# Side-chain swaps in a minibinder for an HI1450 family dsDNA-mimic protein

A glutamine sits between two glutamates in a loop of our target, an HI1450 family dsDNA-mimic protein from uncultured Tolumonas sp. The site around it includes acidic helices and strands bearing leucines. The binder is a helical miniprotein of 85 residues.

Target sequence: MDQQQTELDVLIDQAYELFLELAADNLDEATLHRFNQEFPERGGLGDCEPEADWEEEIQAEVKPEEWLEVRVGLLNAEQEFDYLFARMLISREPDSQECHILWQPE

Starting binder sequence: SELEELRRLVERLFREFQEAIRAGDVERAERINAEIRRLFREMSRSGSPEMRRLARQLRKINRDIFKQMKREHPEAIEELRRRLQ

Folding the sequences together gives this model.
Amino acid sequence: MDQQQTELDVLIDQAYELFLELAADNLDEATLHRFNQEFPERGGLGDCEPEADWEEEIQAEVKPEEWLEVRVGLLNAEQEFDYLFARMLISREPDSQECHILWQPE
Amino acid sequence: SELEELRRLVERLFREFQEAIRAGDVERAERINAEIRRLFREMSRSGSPEMRRLARQLRKINRDIFKQMKREHPEAIEELRRRLQ
């Protein structure tokens, strides 16, 4: 089993649990309803290196080797995101609970 | 195990999808894609972390297969996309 992939899966699962904890307070009512209706059908989680389009103060902090970007959204038939509920930055440091969340990005 | 059996089933469907696209059988590819999507939906509804991780792994493979098929058989993929809309 790939050790690096296992570690990323743990972070992705942690990010999703955090998303669920905070979603009711941070998604507007229509979007939360859409999540409840559509996510069971075509929802998914993705990960990547932090994109370069975060706000400047965040961008200066989030190095790819220290952070993971996790996306919560809806997938088209080709398994690409066509809608995002959130973009999340999660620290890869084992004991850190630091995160940044951009709700309803576009 | 149930996870191993499900992985093998989805991987078989991936191969059948590729064969259908290569043969230009877009109707068959559409039916196979619908079954794959149904399985992904069921895996998501289970709620178990292991099932969620398996679905995530298989979705990455599915995405790569679509990219490959677009390169090799763009007309078939274009027709498939129209049917899925």

All structures and binding effects described here come from computation, not from measurement. Each variant is made from the baseline, meaning the best design so far, and compared with it. Swaps are always in the binder.

## N62K

What happens when Asn62, on the binder's third helix, becomes lysine? The swap is predicted to weaken binding greatly, so the starting design remains the baseline.

The asparagine rests against Gln79, the target's loop glutamine. With lysine, the binder has no reliable placement on the target. A positive charge might seem welcome on so acidic a protein, but the immediate partner is neutral, and a long, charged side chain may fit poorly against it.

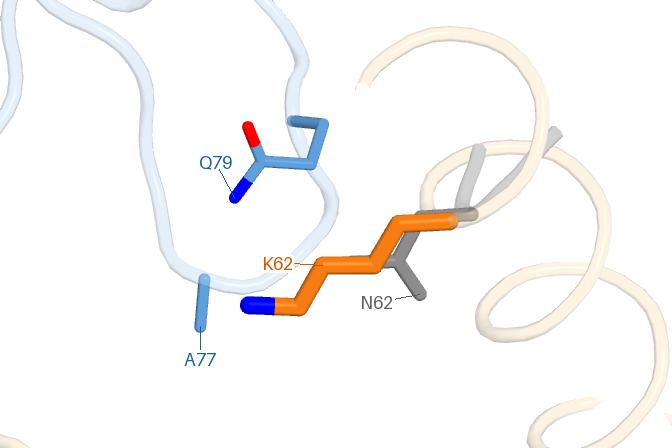
N62K near target Ala77 and Gln79, with the old side chain in gray, the new one in orange and target residues in blue. Here and below, any dashes link polar atoms that lie close in one sampled model; some don't hold up in repeat predictions, and the text doesn't count them.

## Q57N and L84V

How does the binder respond to shorter side chains at Gln57 in helix 3 and Leu84 in helix 4? It is predicted to bind far worse, and both swaps are dropped.

Gln57 only grazes target Asp9, as Leu84 does target Ala77, yet the variant cannot be docked with confidence. Such light contacts do not explain the loss, and neither swap can be singled out.

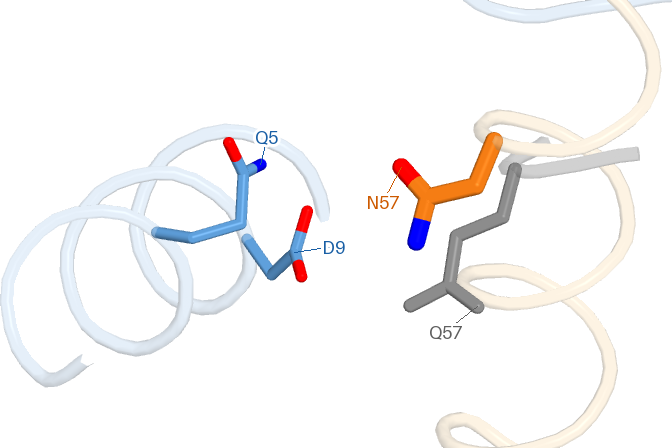
Q57N beside target Gln5 and Asp9.

## A34E and R59K

What follows from glutamate at position 34 in helix 2, together with lysine at 59 in helix 3? The pair is predicted to boost binding greatly, and both enter the baseline.

Position 34 has no lasting contact with the target before or after. Binder Arg59 lies against target Leu75 and Gln79 and hydrogen-bonds to the latter. Lysine keeps the packing but bonds instead to the backbone of target Gly43. Elsewhere, binder Arg52 gains a salt bridge to target Glu17, while binder Arg81 stops packing against target Glu78. The backbone bond is a plausible source of the gain, though this variant cannot separate the swaps.

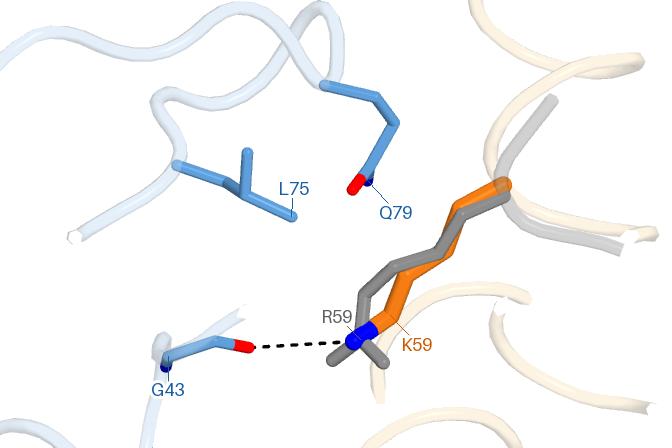
R59K among target Gly43, Leu75 and Gln79.

## R56M

Can methionine stand in for Arg56 of helix 3? This change is predicted to destabilize the complex severely, and arginine stays.

Arg56 forms salt bridges with target Asp9 and Asp13 while leaning on target Ile12 and Leu45. The methionine variant finds no dependable binding position. Methionine could supply nonpolar surface, but it cannot pair with aspartates, which suggests that the charge matters here.

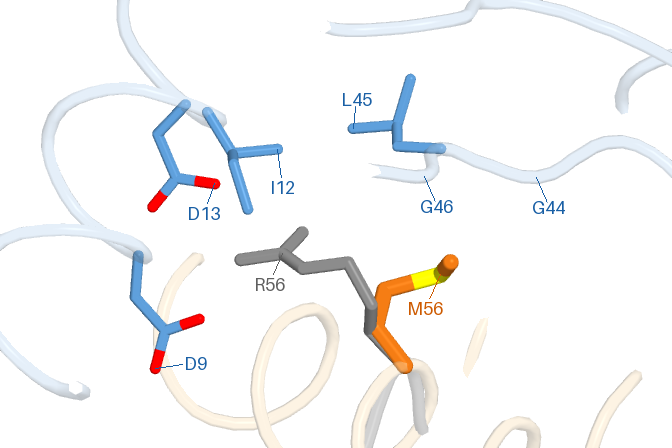
R56M laid onto the earlier design's pose, with target Asp9, Ile12, Asp13 and Leu45.

## N62L

What does leucine do in place of binder Asn62? It is predicted to strengthen binding, and N62L is carried forward.

Both side chains rest against target Gln79, and with leucine present, binder Phe66 picks up packing against target Ala77. Leucine resembles asparagine in shape but is nonpolar, so it may cover the methylene groups of the glutamine more comfortably. Even a polar target residue offers some hydrophobic surface.

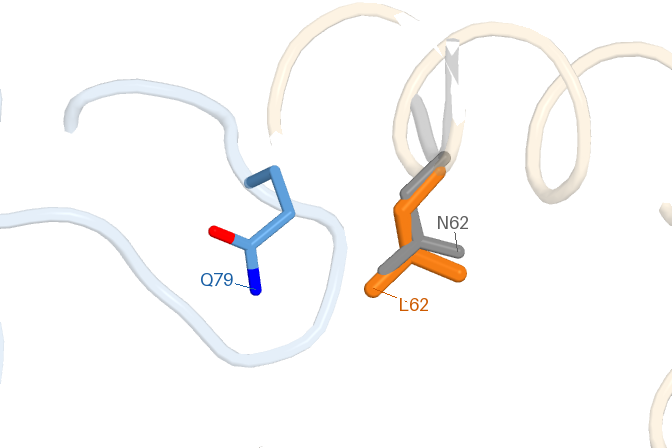
N62L next to target Gln79.

## R56M with Leu62 present

How does methionine at position 56 fare now that the binder carries Leu62? Again it is predicted to diminish binding sharply, and the baseline holds.

The arginine's salt bridges to target Asp9 and Asp13, and its packing with Ile12 and Leu45, give way to a complex too uncertain to interpret. The same result in two backgrounds supports the inference that this acidic patch needs a positive partner.

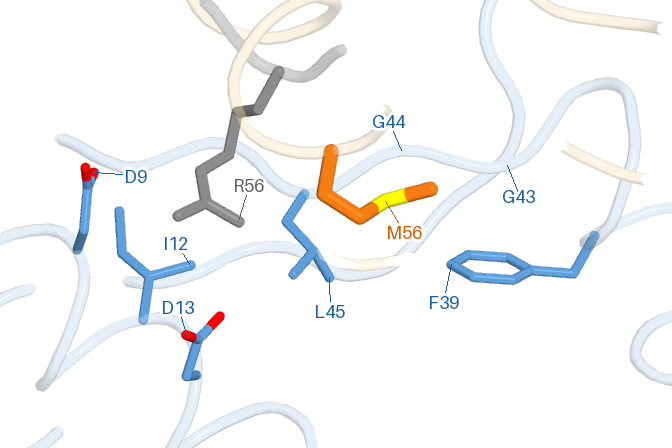
R56M with nearby target residues, including Asp9, Ile12, Asp13, Phe39 and Leu45.

## L62E and R63Y

What if neighbors Leu62 and Arg63 in helix 3 become glutamate and tyrosine? The variant underperforms by a wide margin in silico and is set aside.

In the baseline, both residues touch target Gln79, and Arg63 also reaches target Glu80. No trustworthy arrangement emerges after the swaps. Adding a negative charge and removing a positive one beside an acidic loop could cause repulsion, but each swap's share is unknown.

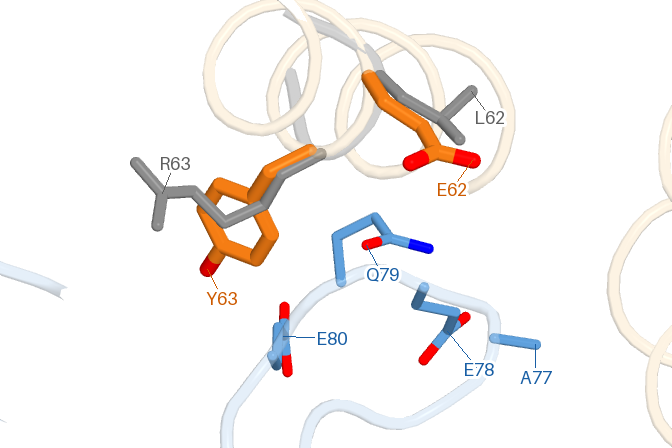
L62E and R63Y laid onto the earlier design's pose, with target Ala77, Glu78, Gln79 and Glu80.

## R63H

And if binder Arg63 alone changes, this time to histidine? The design is predicted to bind worse, so arginine is retained.

Histidine still meets target Gln79 and Glu80, and binder Lys59 regains packing with Gln79, a contact that comes and goes between models. The contacts therefore show no obvious cause. Histidine is shorter and mostly neutral, so it may lose some general attraction to the acidic loop.

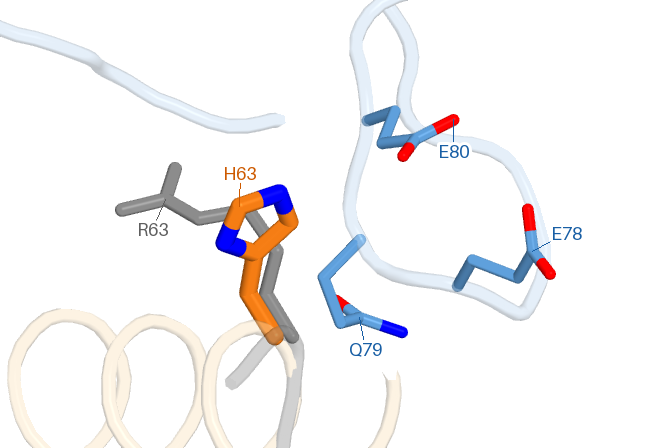
R63H alongside target Glu78, Gln79 and Glu80.

## L62I and K70I

What comes of placing isoleucine at both 62 and 70 in helix 3? Together the swaps are predicted to weaken binding greatly, and neither is kept.

Ile62 touches target Gln79 as leucine does. Lys70, however, has a salt bridge to target Glu78, which Ile70 merely brushes. A new bridge from binder Lys67 to target Glu80 and packing of binder Lys59 against Gln79 do not make up the difference. The cause could be the lost charge, isoleucine's branching close to the helix backbone, or both.

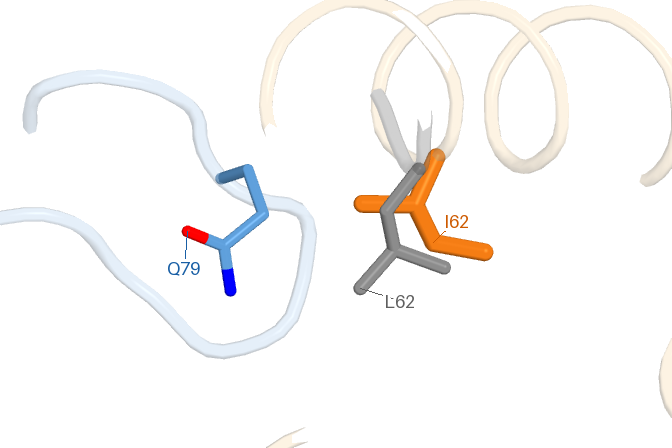
L62I beside target Gln79.

## K70R

Does it matter whether binder position 70 carries lysine or arginine? Predicted binding is about the same, and the baseline keeps lysine.

Arginine preserves the salt bridge to target Glu78 and adds one to Glu80. Either positive side chain seems to serve. An extra ion pair may bring little because charged groups must give up contact with water to form it.

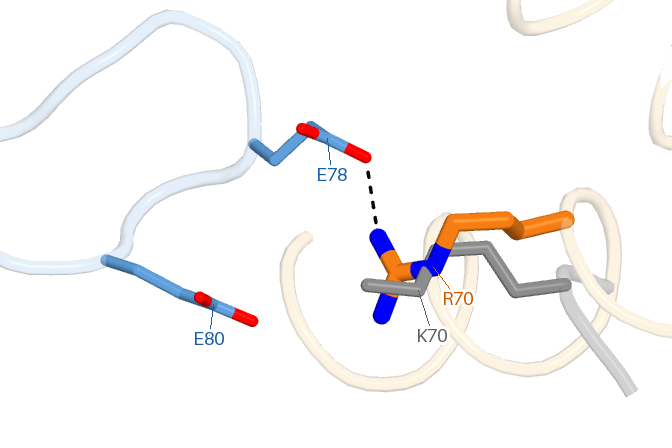
K70R with target Glu78 and Glu80.

## K59P

What is the effect of proline in place of binder Lys59? It is predicted to destabilize the complex greatly, and lysine remains.

Lysine's hydrogen bond to the target's Gly43 backbone and its packing against Leu75 disappear, leaving proline against Gln79. Binder Arg53 also loses its salt bridge to target Asp13. Proline cannot donate a hydrogen bond and tends to bend helices, so the disturbance may extend along helix 3.

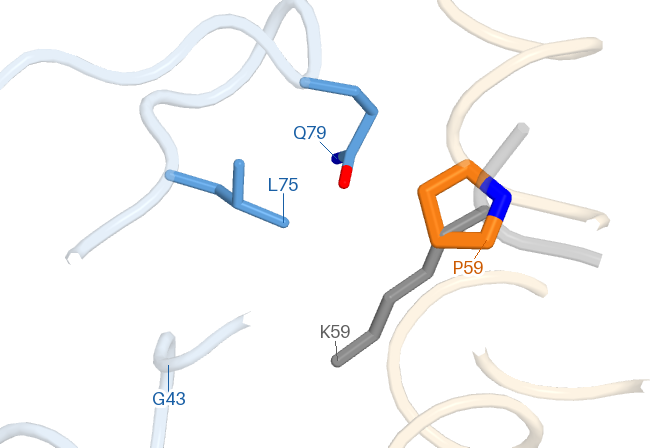
K59P near target Gly43, Leu75 and Gln79.

## N33L

How does leucine compare with Asn33 in helix 2? The two perform about equally in silico, and the swap is not adopted.

Asparagine makes no consistent target contact, while leucine just skims target Ala77. Binder Lys59 gains packing with target Gln79, but binder Leu84 loses it with Ala77. At the rim of the interface, the added nonpolar surface probably buries too little to count.

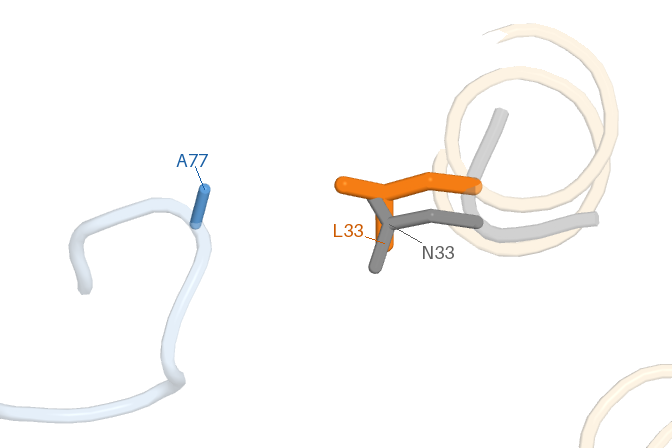
N33L near target Ala77.

## R41H

What changes when the binder's Arg41, in helix 2, becomes histidine? Binding is predicted to stay roughly level, so the baseline is unchanged.

Arginine lies along the target's Glu41 and forms a salt bridge with it. Histidine gives up that bridge, but nestles against target Pro40 and Glu41 and hydrogen-bonds to the Pro40 backbone. One kind of polar interaction appears to compensate for another.

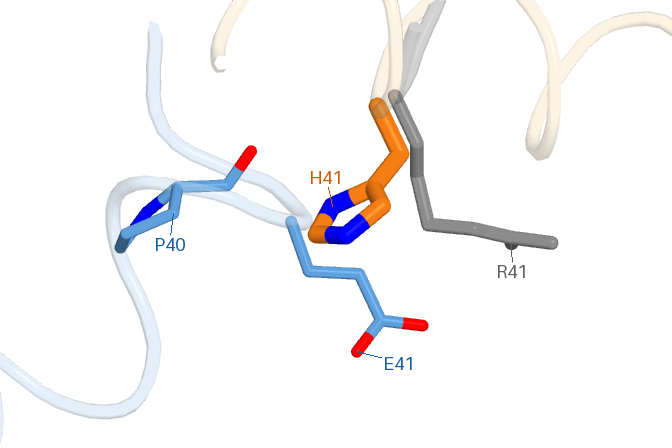
R41H with target Pro40 and Glu41.

## S44G

What happens when Ser44 in helix 2 is pared down to glycine? The variant is predicted to bind better and becomes the baseline.

Serine and glycine alike only graze target Pro40, so the differences lie nearby. Binder Arg37 now packs against target Glu41, binder Arg45 meets Pro40, and binder Lys59 adds a hydrogen bond to the Glu41 backbone. Glycine usually costs a helix some stability, but here its small size or flexibility may let neighboring side chains settle closer to the target.

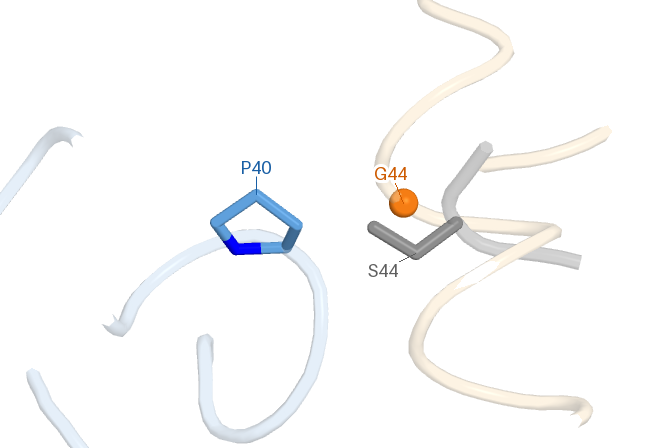
S44G beside target Pro40.

## R52H

Can histidine take over from Arg52 in helix 3? The swap is predicted to diminish binding and is discarded.

Arg52 pairs with target Asp13 and Glu17 and lies against target Tyr16 and Leu45. Histidine holds no stable contact with the target, probably for lack of both reach and charge. The packing of binder Arg37 and Arg45 against target Glu41 and Pro40 is lost as well.

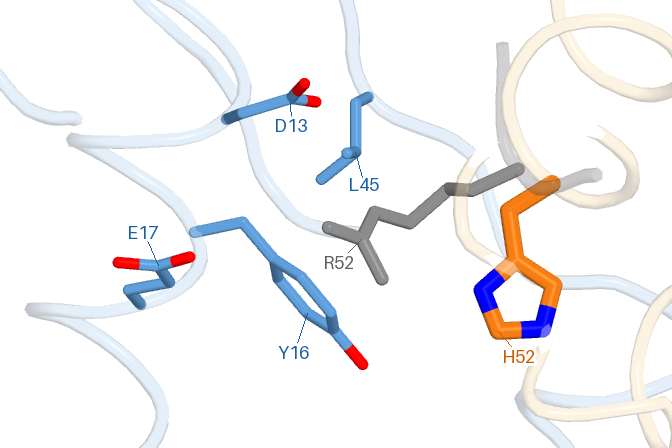
R52H with target Asp13, Tyr16, Glu17 and Leu45.

## K59R

What if binder position 59 returns to its original arginine? This variant underperforms in silico, and Lys59 stays.

Arginine still rests on target Leu75 and Gln79, but hydrogen-bonds to Gln79 instead of the backbone of target Glu41 and Gly43. Binder Arg37 and Arg45 again lose their packing. Because binder Glu34 remains, the comparison isolates a predicted advantage for lysine in this baseline. The charge is the same, so lysine's compact amino group probably fits the backbone carbonyls better.

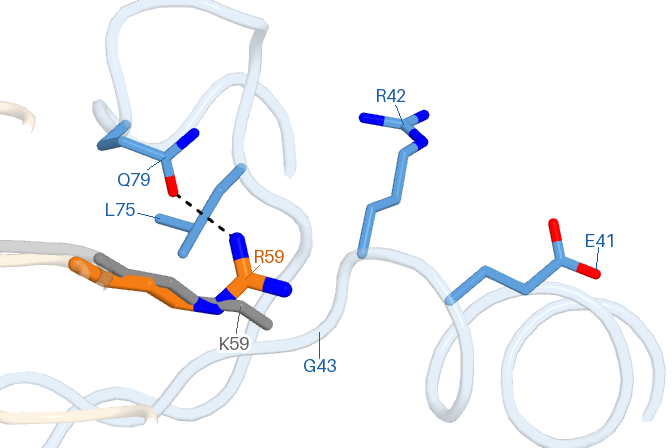
K59R among target Glu41, Arg42, Gly43, Leu75 and Gln79.

## Q68E

How does the design take a negative charge, with glutamate replacing Gln68 in helix 3? Computed binding hardly moves, and glutamine is kept.

Neither side chain engages the target in a sustained way. An added acid seems tolerable even against an acidic protein when it sits outside the interface.

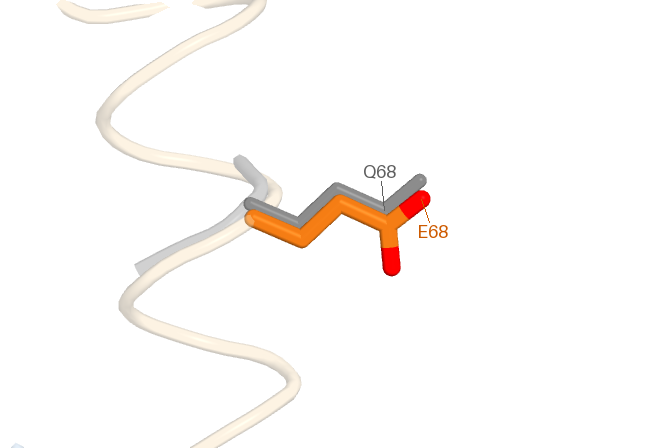
Q68E, with no target residue close enough to draw.

## R41M

How does methionine fare in place of the binder's Arg41? It is predicted to weaken binding, so arginine remains.

Methionine touches target Pro40 and Glu41, as histidine does, and likewise gives up the salt bridge to Glu41. Unlike histidine, it offers no hydrogen bond in return. Taken together, these variants suggest that packing alone is insufficient here and that a polar interaction is needed too.

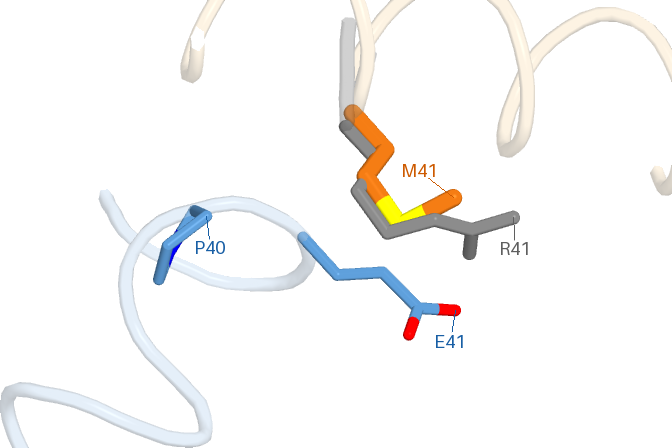
R41M next to target Pro40 and Glu41.

## F40H

What results from exchanging one ring for another, with histidine at Phe40 of helix 2? The binder is predicted to bind worse, and phenylalanine stays.

Phe40 lightly brushes target Pro40, Glu41 and Gln79, whereas histidine no longer reaches Gln79. Binder Arg45 loses its packing against Pro40, and binder Lys59 its bond to the Glu41 backbone. The larger, nonpolar ring may help position these neighbors despite making little contact itself.

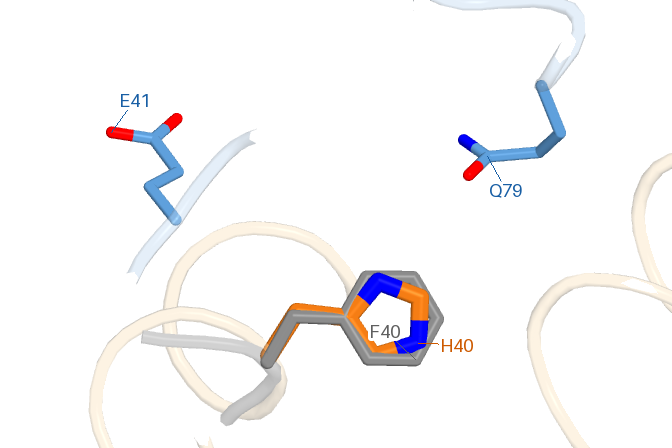
F40H near target Glu41 and Gln79.

## The final design and what the target wants

The best design is the S44G variant, which carries A34E, S44G, R59K and N62L. It is predicted to bind far better than the starting design, and its interface is modelled with confidence.

Final binder sequence: SELEELRRLVERLFREFQEAIRAGDVERAERINEEIRRLFREMGRSGSPEMRRLARQLKKILRDIFKQMKREHPEAIEELRRRLQ

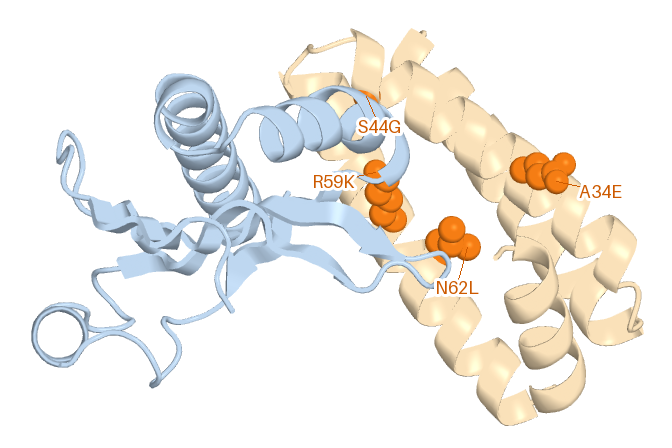
The whole final complex, with the target in pale blue, the binder in pale orange and side chains that differ from the start as orange spheres.

The predictions favor a binder whose third helix carries most of the interface. Facing target Asp9, Asp13 and Glu17, they favor arginines at binder positions 52 and 56, long enough to combine salt bridges with nonpolar packing, with Arg53 alongside. At 59 they prefer lysine, which reaches the target backbone at Glu41 and Gly43.

Along the target's Gln79 loop, the preferred binder has leucine at 62, arginine at 63 and either lysine or arginine at 70, while Phe66 covers target Ala77 and Glu78. In helix 2, the models favor phenylalanine at 40, glycine at 44 and a polar partner such as arginine or histidine at 41, with binder Arg37 and Arg45 also meeting target Glu41 and Pro40.

The predictions argue against removing the charge at binder positions 52, 56 or 63, putting proline at 59 or lysine at 62, and relying on packing alone at 41. They favor positive charge where a side chain's length and shape bring it to an acid or a backbone carbonyl, and an uncharged leucine against the loop glutamine.